Designing a minibinder against a Xylariales GST C-terminal domain-containing protein

The target is a GST C-terminal domain-containing protein from the fungal order Xylariales, possibly just one domain of it. The site is a largely helical, hydrophobic surface bordered by charged residues.

Target sequence: MSLGLELPAEYGYAITVAAASLLLNPYHMILTTRARKASGIPYPNAYATAEQANKDPKAMAFNCAQRAHANYTENITPFLGFLLISSLEFPRAGAALGGIWVLGRIWYAMGYTGSNGPNGRRPGAYMGFFSSLGLLAMTVFASVKRLPQF

The starting binder has 67 residues and meets the site with two helices: EERRERAERIDDEAIAAFLKFFAAGMDFSFAVDDADGDDDDDELVSRKLSRFLSPFAPFLEVLAQSL

Folding the sequences together gives this model.
Amino acid sequence: MSLGLELPAEYGYAITVAAASLLLNPYHMILTTRARKASGIPYPNAYATAEQANKDPKAMAFNCAQRAHANYTENITPFLGFLLISSLEFPRAGAALGGIWVLGRIWYAMGYTGSNGPNGRRPGAYMGFFSSLGLLAMTVFASVKRLPQF
Amino acid sequence: EERRERAERIDDEAIAAFLKFFAAGMDFSFAVDDADGDDDDDELVSRKLSRFLSPFAPFLEVLAQSL
């Protein structure tokens, strides 16, 4: 019995979504670099202090940009695993849900750094949560199906 | 050929079932935020999790066809 790791013909969509999700890293780097420069917060400080952020909107904007990037970094590893495993069985659904995740991450970052304060991240967070939950479920079924039979 | 076609039908059906779940979840999430305003993340997540189980089940049933 084969392991069942042949790639479906449409696996390329999942690879493309994975590439798009990785390109979000330089997007976040640009946002954070611009916000740091505008705020004047020096290296190695990852964040302005609460006092600085309370006094200076530019310091707050830097903290929001930095936190959005950190949140992306925290979530990209499980996302890539879910995407690439689930798409072995569900290449169309994997790419569709992965695309929703990528859009949710863009909305999250734009919302976090927008004029509505940190709560502006919530719509993107919901998109990311629901798409991740779907990908996780699909990953479970795709992986269990590929267990060896005795 | 029939196995490939069945797999493709399940894949497409999974997208449709997920989108129904997703739309319900997004609508509920926005409605709860507007109504409560000040709920902390722990209470909000707990409430949303219990609401997700019902519309999530049809999606899981479609995925189970792949087994």

Every structure and effect described here is computed, not measured. Each round mutates the parent, the best design so far, and is compared with it. Mutated positions always belong to the binder.

Q: S29 rests against target Y126, while P58 has no lasting contact. Do S29A and P58A tend to improve or spoil predicted binding?

A: They tend to improve it, and both are carried forward. A29 still meets Y126 and A58 stays clear of the target. Alanine suits helices better than serine or proline, so a steadier fold may explain the gain.

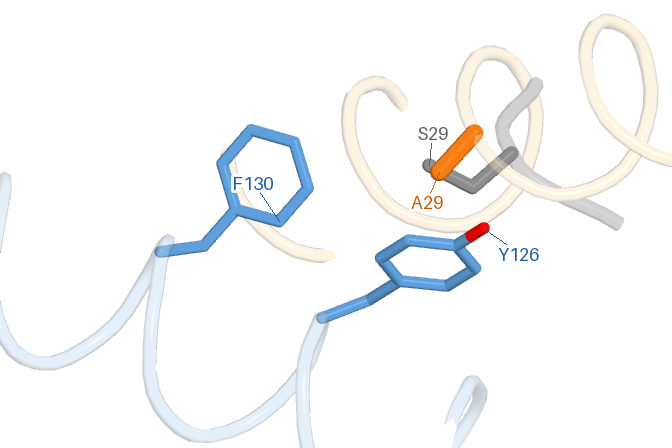
S29A near target Y126 and F130, with the old side chain gray, the new one orange and target residues blue. Each close-up shows one of several predicted models, with close polar atoms joined by dashes; the description keeps to bonds found in a majority of the models.

Q: D12 forms a salt bridge with target R92, and G25 grazes target F130. Is it true that D12W with G25L is predicted to bind more poorly?

A: Yes, much more poorly, so the parent stays. W12 touches R92 but cannot pair with its charge. L25 reaches F130 while binder F21 loses it, which suggests crowding.

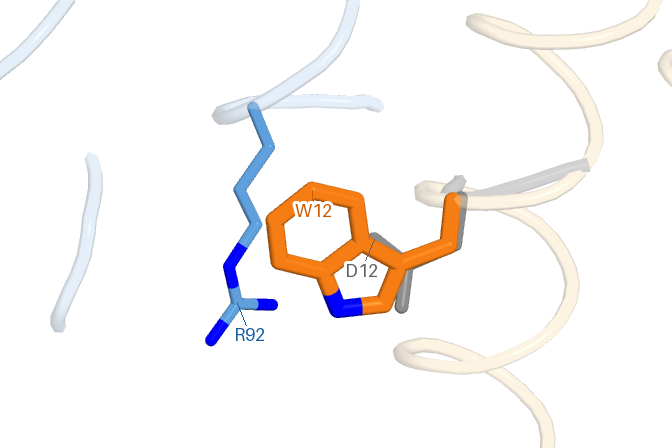
D12W beside target R92.

Q: F22 lies against target I100, M127 and F130, and K48 has no stable partner in this parent. How would you characterise F22H with K48R?

A: Neutral: predicted binding is about the same, and neither is kept. H22 gives up I100 but hydrogen-bonds to the M127 backbone, perhaps an even trade. R48 finds no partner.

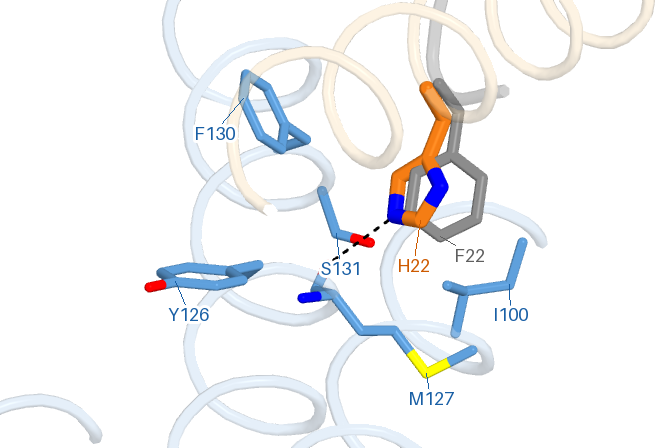
F22H among target I100, Y126, M127, F130 and S131.

Q: D11 touches target F90 and R92 and hydrogen-bonds to the backbone of R92 and A93. M26 contacts target Y126, M127 and F130. In what direction would D11G and M26W move predicted binding?

A: Downward, and both are dropped. Glycine has no side chain to make those hydrogen bonds, a plausible cost. The bulky W26 keeps Y126 but trades M127 and F130 for target W107 and P123.

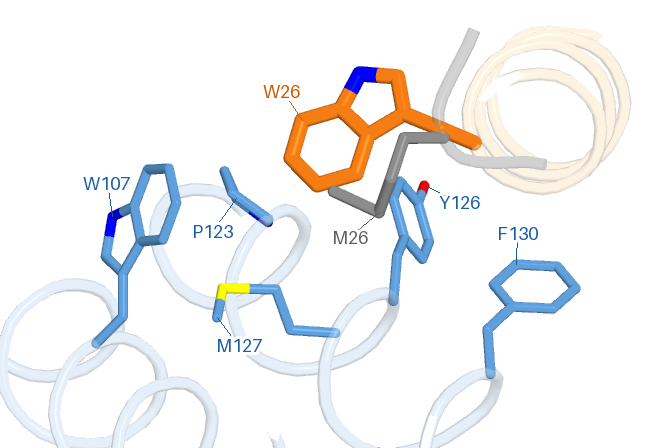
M26W with target W107, P123, Y126, M127 and F130.

Q: D11 holds the target backbone at R92 and A93, and F21 sits on target F130 and G134. Do D11M and F21Q help or harm?

A: They greatly harm predicted binding and are discarded. No reliable pose emerges. Methionine cannot replace aspartate's hydrogen bonds and glutamine brings polarity to a hydrophobic patch, so either could be responsible.

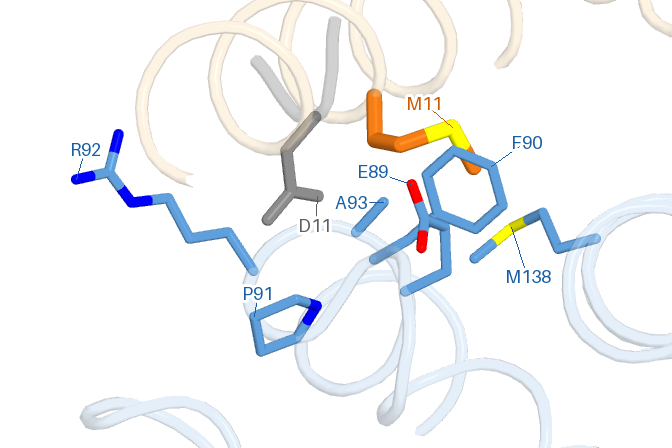
D11M laid onto the parent's pose, near target F90, R92 and A93.

Q: D33 forms a salt bridge with target R122 and a hydrogen bond with Y126. Does D33E, together with D11P at the R92 and A93 contact, weaken predicted binding?

A: Yes, severely, so the parent stands. The complex cannot be placed with confidence. Proline removes D11's carboxylate and probably distorts the helix; glutamate keeps D33's charge, but its longer reach is not tested alone.

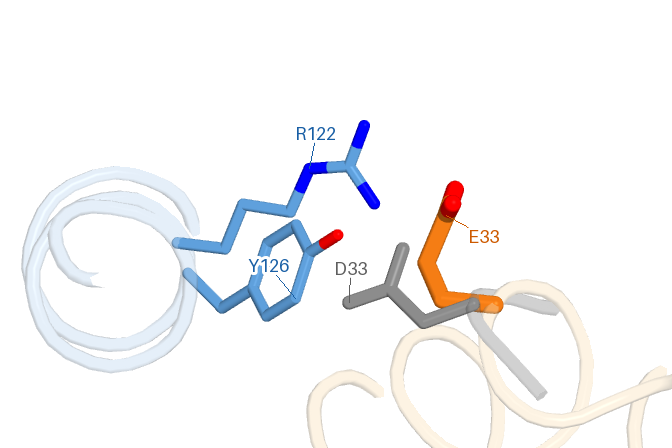
D33E laid onto the parent's pose, beside target R122 and Y126.

Q: F22 contacts target I100, M127 and F130, while L63 nestles among target F90, A137, M138 and F141. What is the effect of F22P with L63I?

A: Very unfavourable: predicted binding suffers, and the pair is rejected. I63 retains leucine's partners, whereas P22 holds none. A proline within the first helix is the likelier cause.

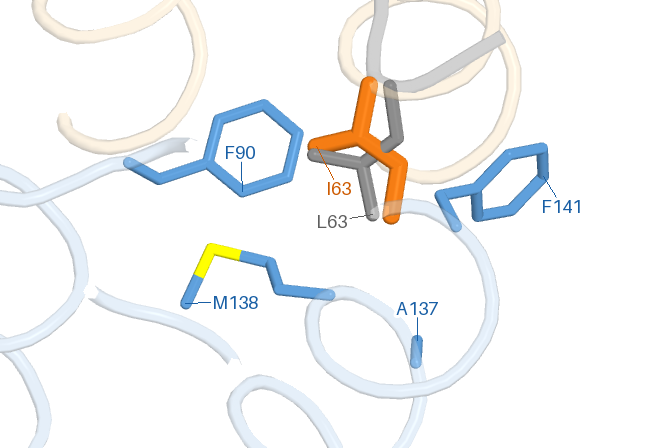
L63I among target F90, A137, M138 and F141.

Q: M26 meets target Y126, M127 and F130, and L63 occupies the patch between target F90 and F141. Which way do M26P and L63Y move predicted binding?

A: Far downward, leaving the parent unchanged. There is no trustworthy pose to inspect. Proline may disrupt the helix, and tyrosine may be too large for the patch.

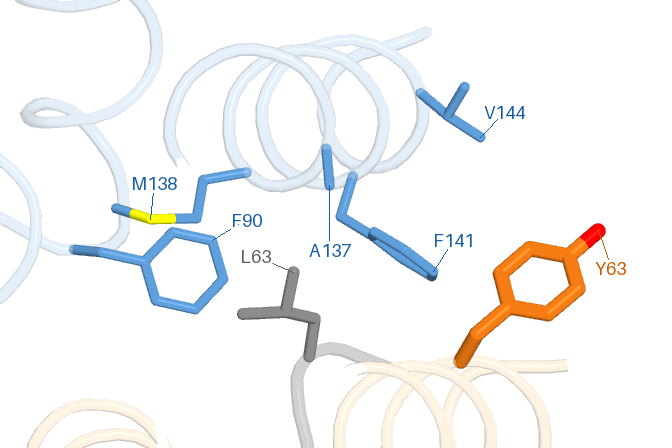
L63Y laid onto the parent's pose, near target F90, A137, M138, F141 and V144.

Q: F18 spans target L97, I100, F130 and S131, and L63 contacts target F90, A137, M138 and F141. Do F18L and L63F tend to improve or spoil predicted binding?

A: They spoil it badly and are not kept. L18 reaches only A93 and L97, F63 misses A137, and binder E8 and D12 lose contacts with target R92. Less side chain at 18 and more at 63 may seat the helices poorly.

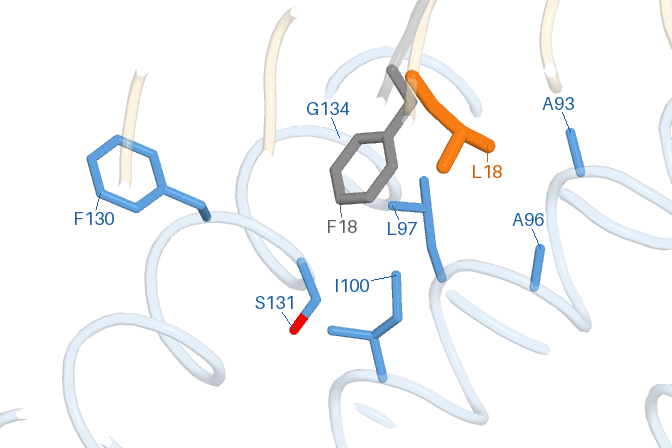
F18L with nearby target residues, including A93, L97, I100, F130 and S131.

Q: G25 skims target F130, and D33 bonds with target R122 and Y126. Is G25L with D33Q expected to bind more poorly than the parent?

A: Yes, by a wide margin, and it is set aside. Uncharged Q33 holds neither partner. L25 again meets F130 as binder F21 loses it, so crowding may add to the loss of the salt bridge.

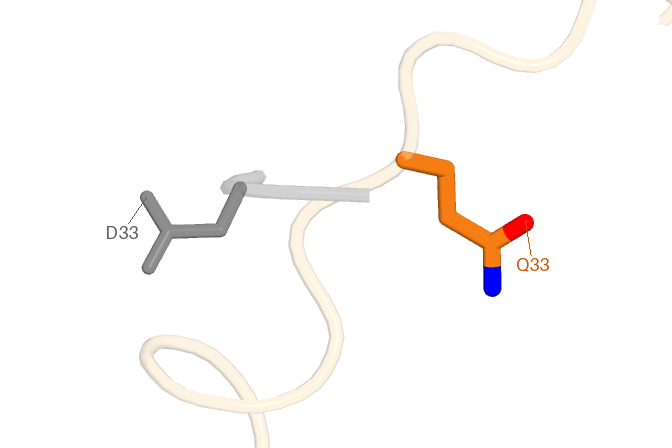
D33Q, with the parent laid onto the new pose and no target residue close enough to draw.

Q: E1 makes no steady contact, and F22 lies against target I100, M127 and F130. How would you characterise E1S with F22H?

A: Favourable: predicted binding improves, and this becomes the parent. H22 hydrogen-bonds to the M127 backbone while still touching M127 and F130, and binder D33 now also leans on target R122. S1 stays off the target. Since F22H with K48R was neutral, the contacts do not fully explain the gain, and histidine alone cannot be credited.

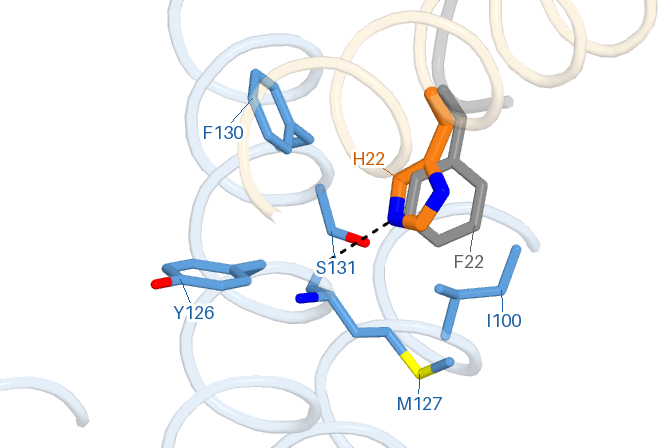
F22H beside target I100, Y126, M127, F130 and S131.

Q: F56 touches target L133, and A64 touches target F141. In what direction, if any, would F56Y and A64E move predicted binding?

A: It stays about level, as does the choice of parent. Both contacts survive, and Y56 adds a hydrogen bond to the L133 backbone. The cost of shielding new polar groups from water may offset that bond.

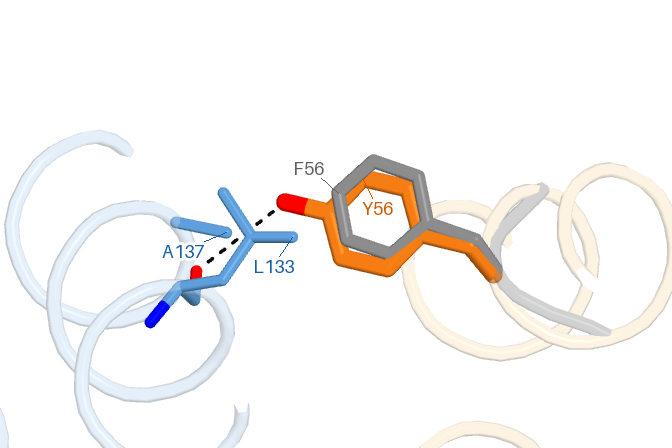
F56Y near target L133 and A137.

Q: I10 brushes target F90. S66 contacts target E89 and F90, with a backbone hydrogen bond to K145. Do I10R and S66A improve or spoil predicted binding?

A: They seem to do neither and are not adopted. A66 keeps serine's contacts, suggesting the hydroxyl is dispensable. R10 forms a salt bridge with E89 but approaches the positive K145, and these effects may cancel.

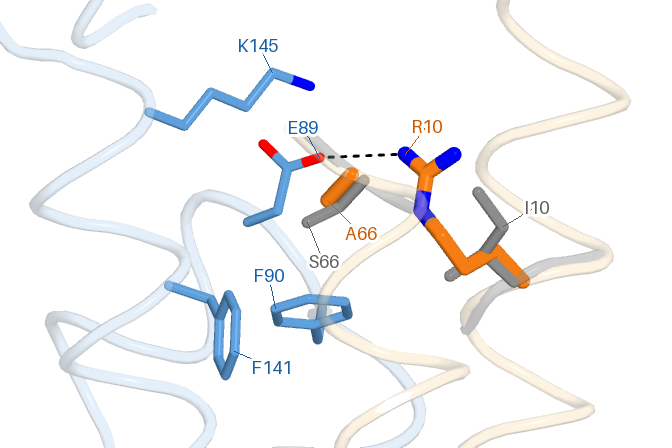
S66A and I10R near target E89, F90, F141 and K145.

Q: F21 sits on target F130 and G134, and L63 on target F90, A137, M138 and F141. Is F21Y with L63A predicted to bind more poorly?

A: No, it is comparable, and the parent remains. Y21 stays on F130 and hydrogen-bonds to the backbone of F130 and G134. The small A63 keeps only F90 and F141. The gain may balance the loss, or both changes may simply be tolerated.

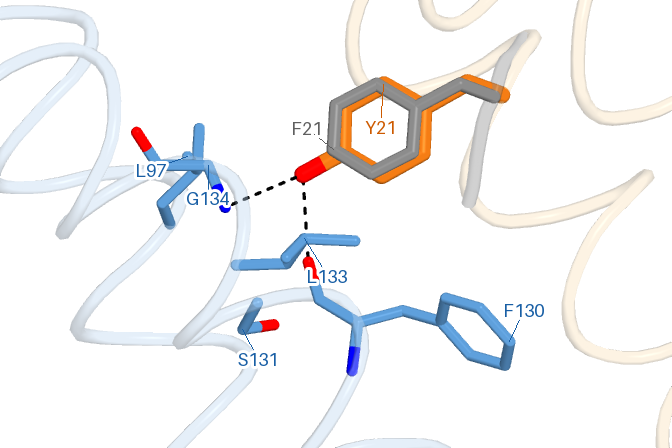
F21Y among target L97, F130, S131, L133 and G134.

Q: G25 lies just within reach of target F130, and D33 engages target R122 and Y126. What is the effect of G25V with D33S?

A: Unfavourable: predicted binding falls, and both are dropped. The short, neutral S33 loses its partners. V25 meets F130 while binder H22 loses M127, so added bulk again appears to unsettle a neighbour.

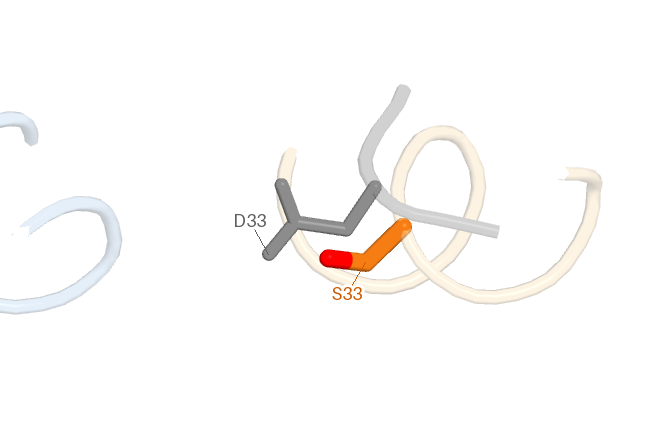
D33S, with the parent laid onto the new pose and no target residue near enough to show.

Q: E8 pairs with target R92 but lies near the negative target E10. F30 rests on target P123 and Y126. Which way do E8R and F30R move predicted binding?

A: Neither way appreciably, so the parent stays. R8 puts a like charge beside R92, and R30 has no lasting contact. These peripheral positions apparently contribute little, and escaping repulsion from E10 may compensate.

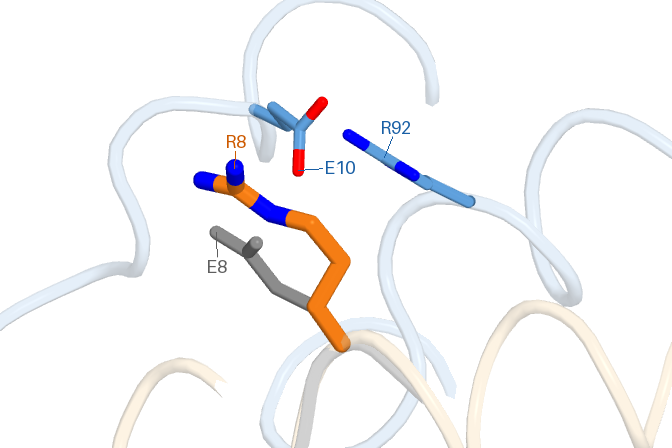
E8R near target E10 and R92.

Q: I15 fits against target R92, A93 and A96, and the terminal L67 against target F141 and K145. Do I15R and L67F help or harm?

A: They sharply harm predicted binding and are discarded. No dependable pose results. A long positive side chain beside R92 and two alanines is a plausible culprit, though F67 cannot be cleared.

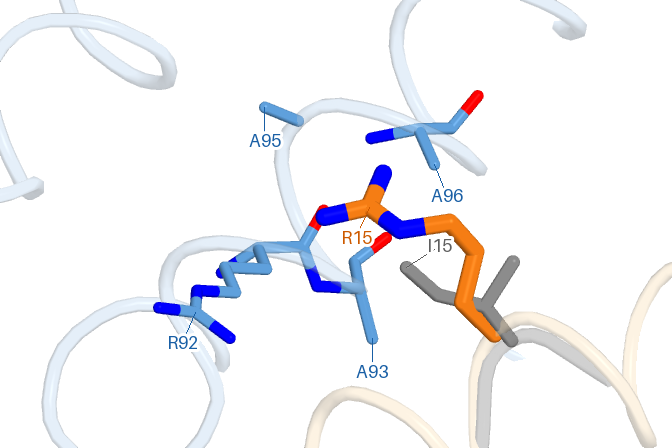
I15R laid onto the parent's pose, near target R92, A93, A95 and A96.

Q: E8 forms a salt bridge with target R92, and L60 lightly touches target A137 and F141. Do E8N and L60M weaken predicted binding?

A: No, it is comparable, and neither is retained. N8 touches R92 without the bridge, and flexible M60 settles against A137 and F141. Again the charge at 8 seems optional.

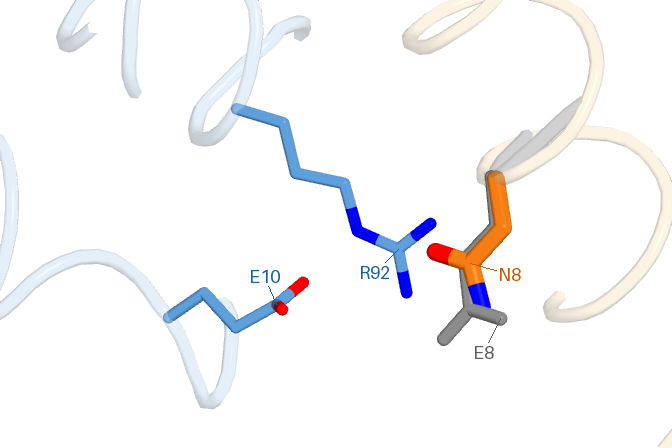
E8N beside target E10 and R92.

Q: I15 contacts target R92, A93 and A96, while F30 contacts target P123 and Y126. How would you characterise I15K with F30M?

A: Strongly unfavourable: predicted binding suffers, the pose is uncertain, and the pair is rejected. Position 30 tolerated arginine earlier, so suspicion falls on K15, another positive charge beside R92.

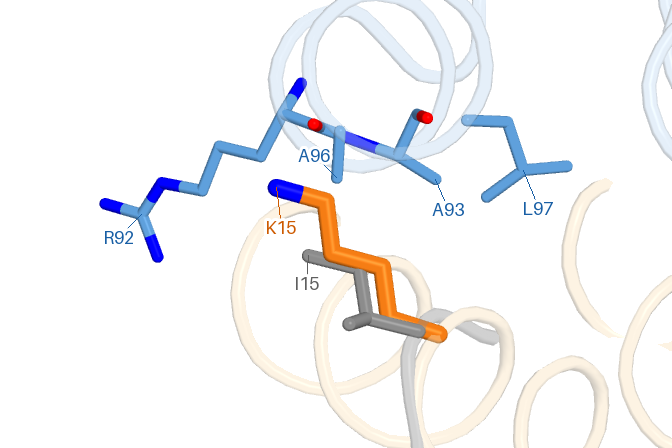
I15K laid onto the parent's pose, near target R92, A93, A96 and L97.

The best design overall comes from round 11 and carries E1S, F22H, S29A and P58A. It is predicted to bind far better than the start, with a confidently modelled interface.

Final sequence: SERRERAERIDDEAIAAFLKFHAAGMDFAFAVDDADGDDDDDELVSRKLSRFLSPFAAFLEVLAQSL

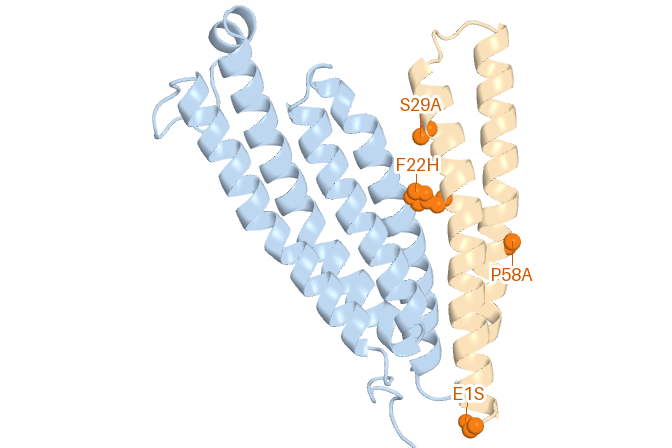
The final complex, target pale blue and binder pale orange, with side chains that differ from the start as orange spheres.

Because mutations come in pairs, preferences at single positions are inferences. The predictions favor a hydrophobic centre with an aspartate at each end of the first helix's contact surface: binder D11 on the target backbone at R92 and A93, and binder D33 on target R122 and Y126. Between them they favor nonpolar I15, a large ring at 18, phenylalanine or tyrosine at 21, histidine or phenylalanine at 22, methionine at 26 and alanine at 29. On the second helix, F52, F56 and F59 cover target F130, L133 and M138, while L63 sits between target F90 and F141. Binder positions 8, 10, 30, 64 and 66 appear forgiving.

The predictions argue against proline in the contacting helices, positive charge at 15, added bulk at 25, aromatic rings at 63, and replacing the aspartate at 11 or 33.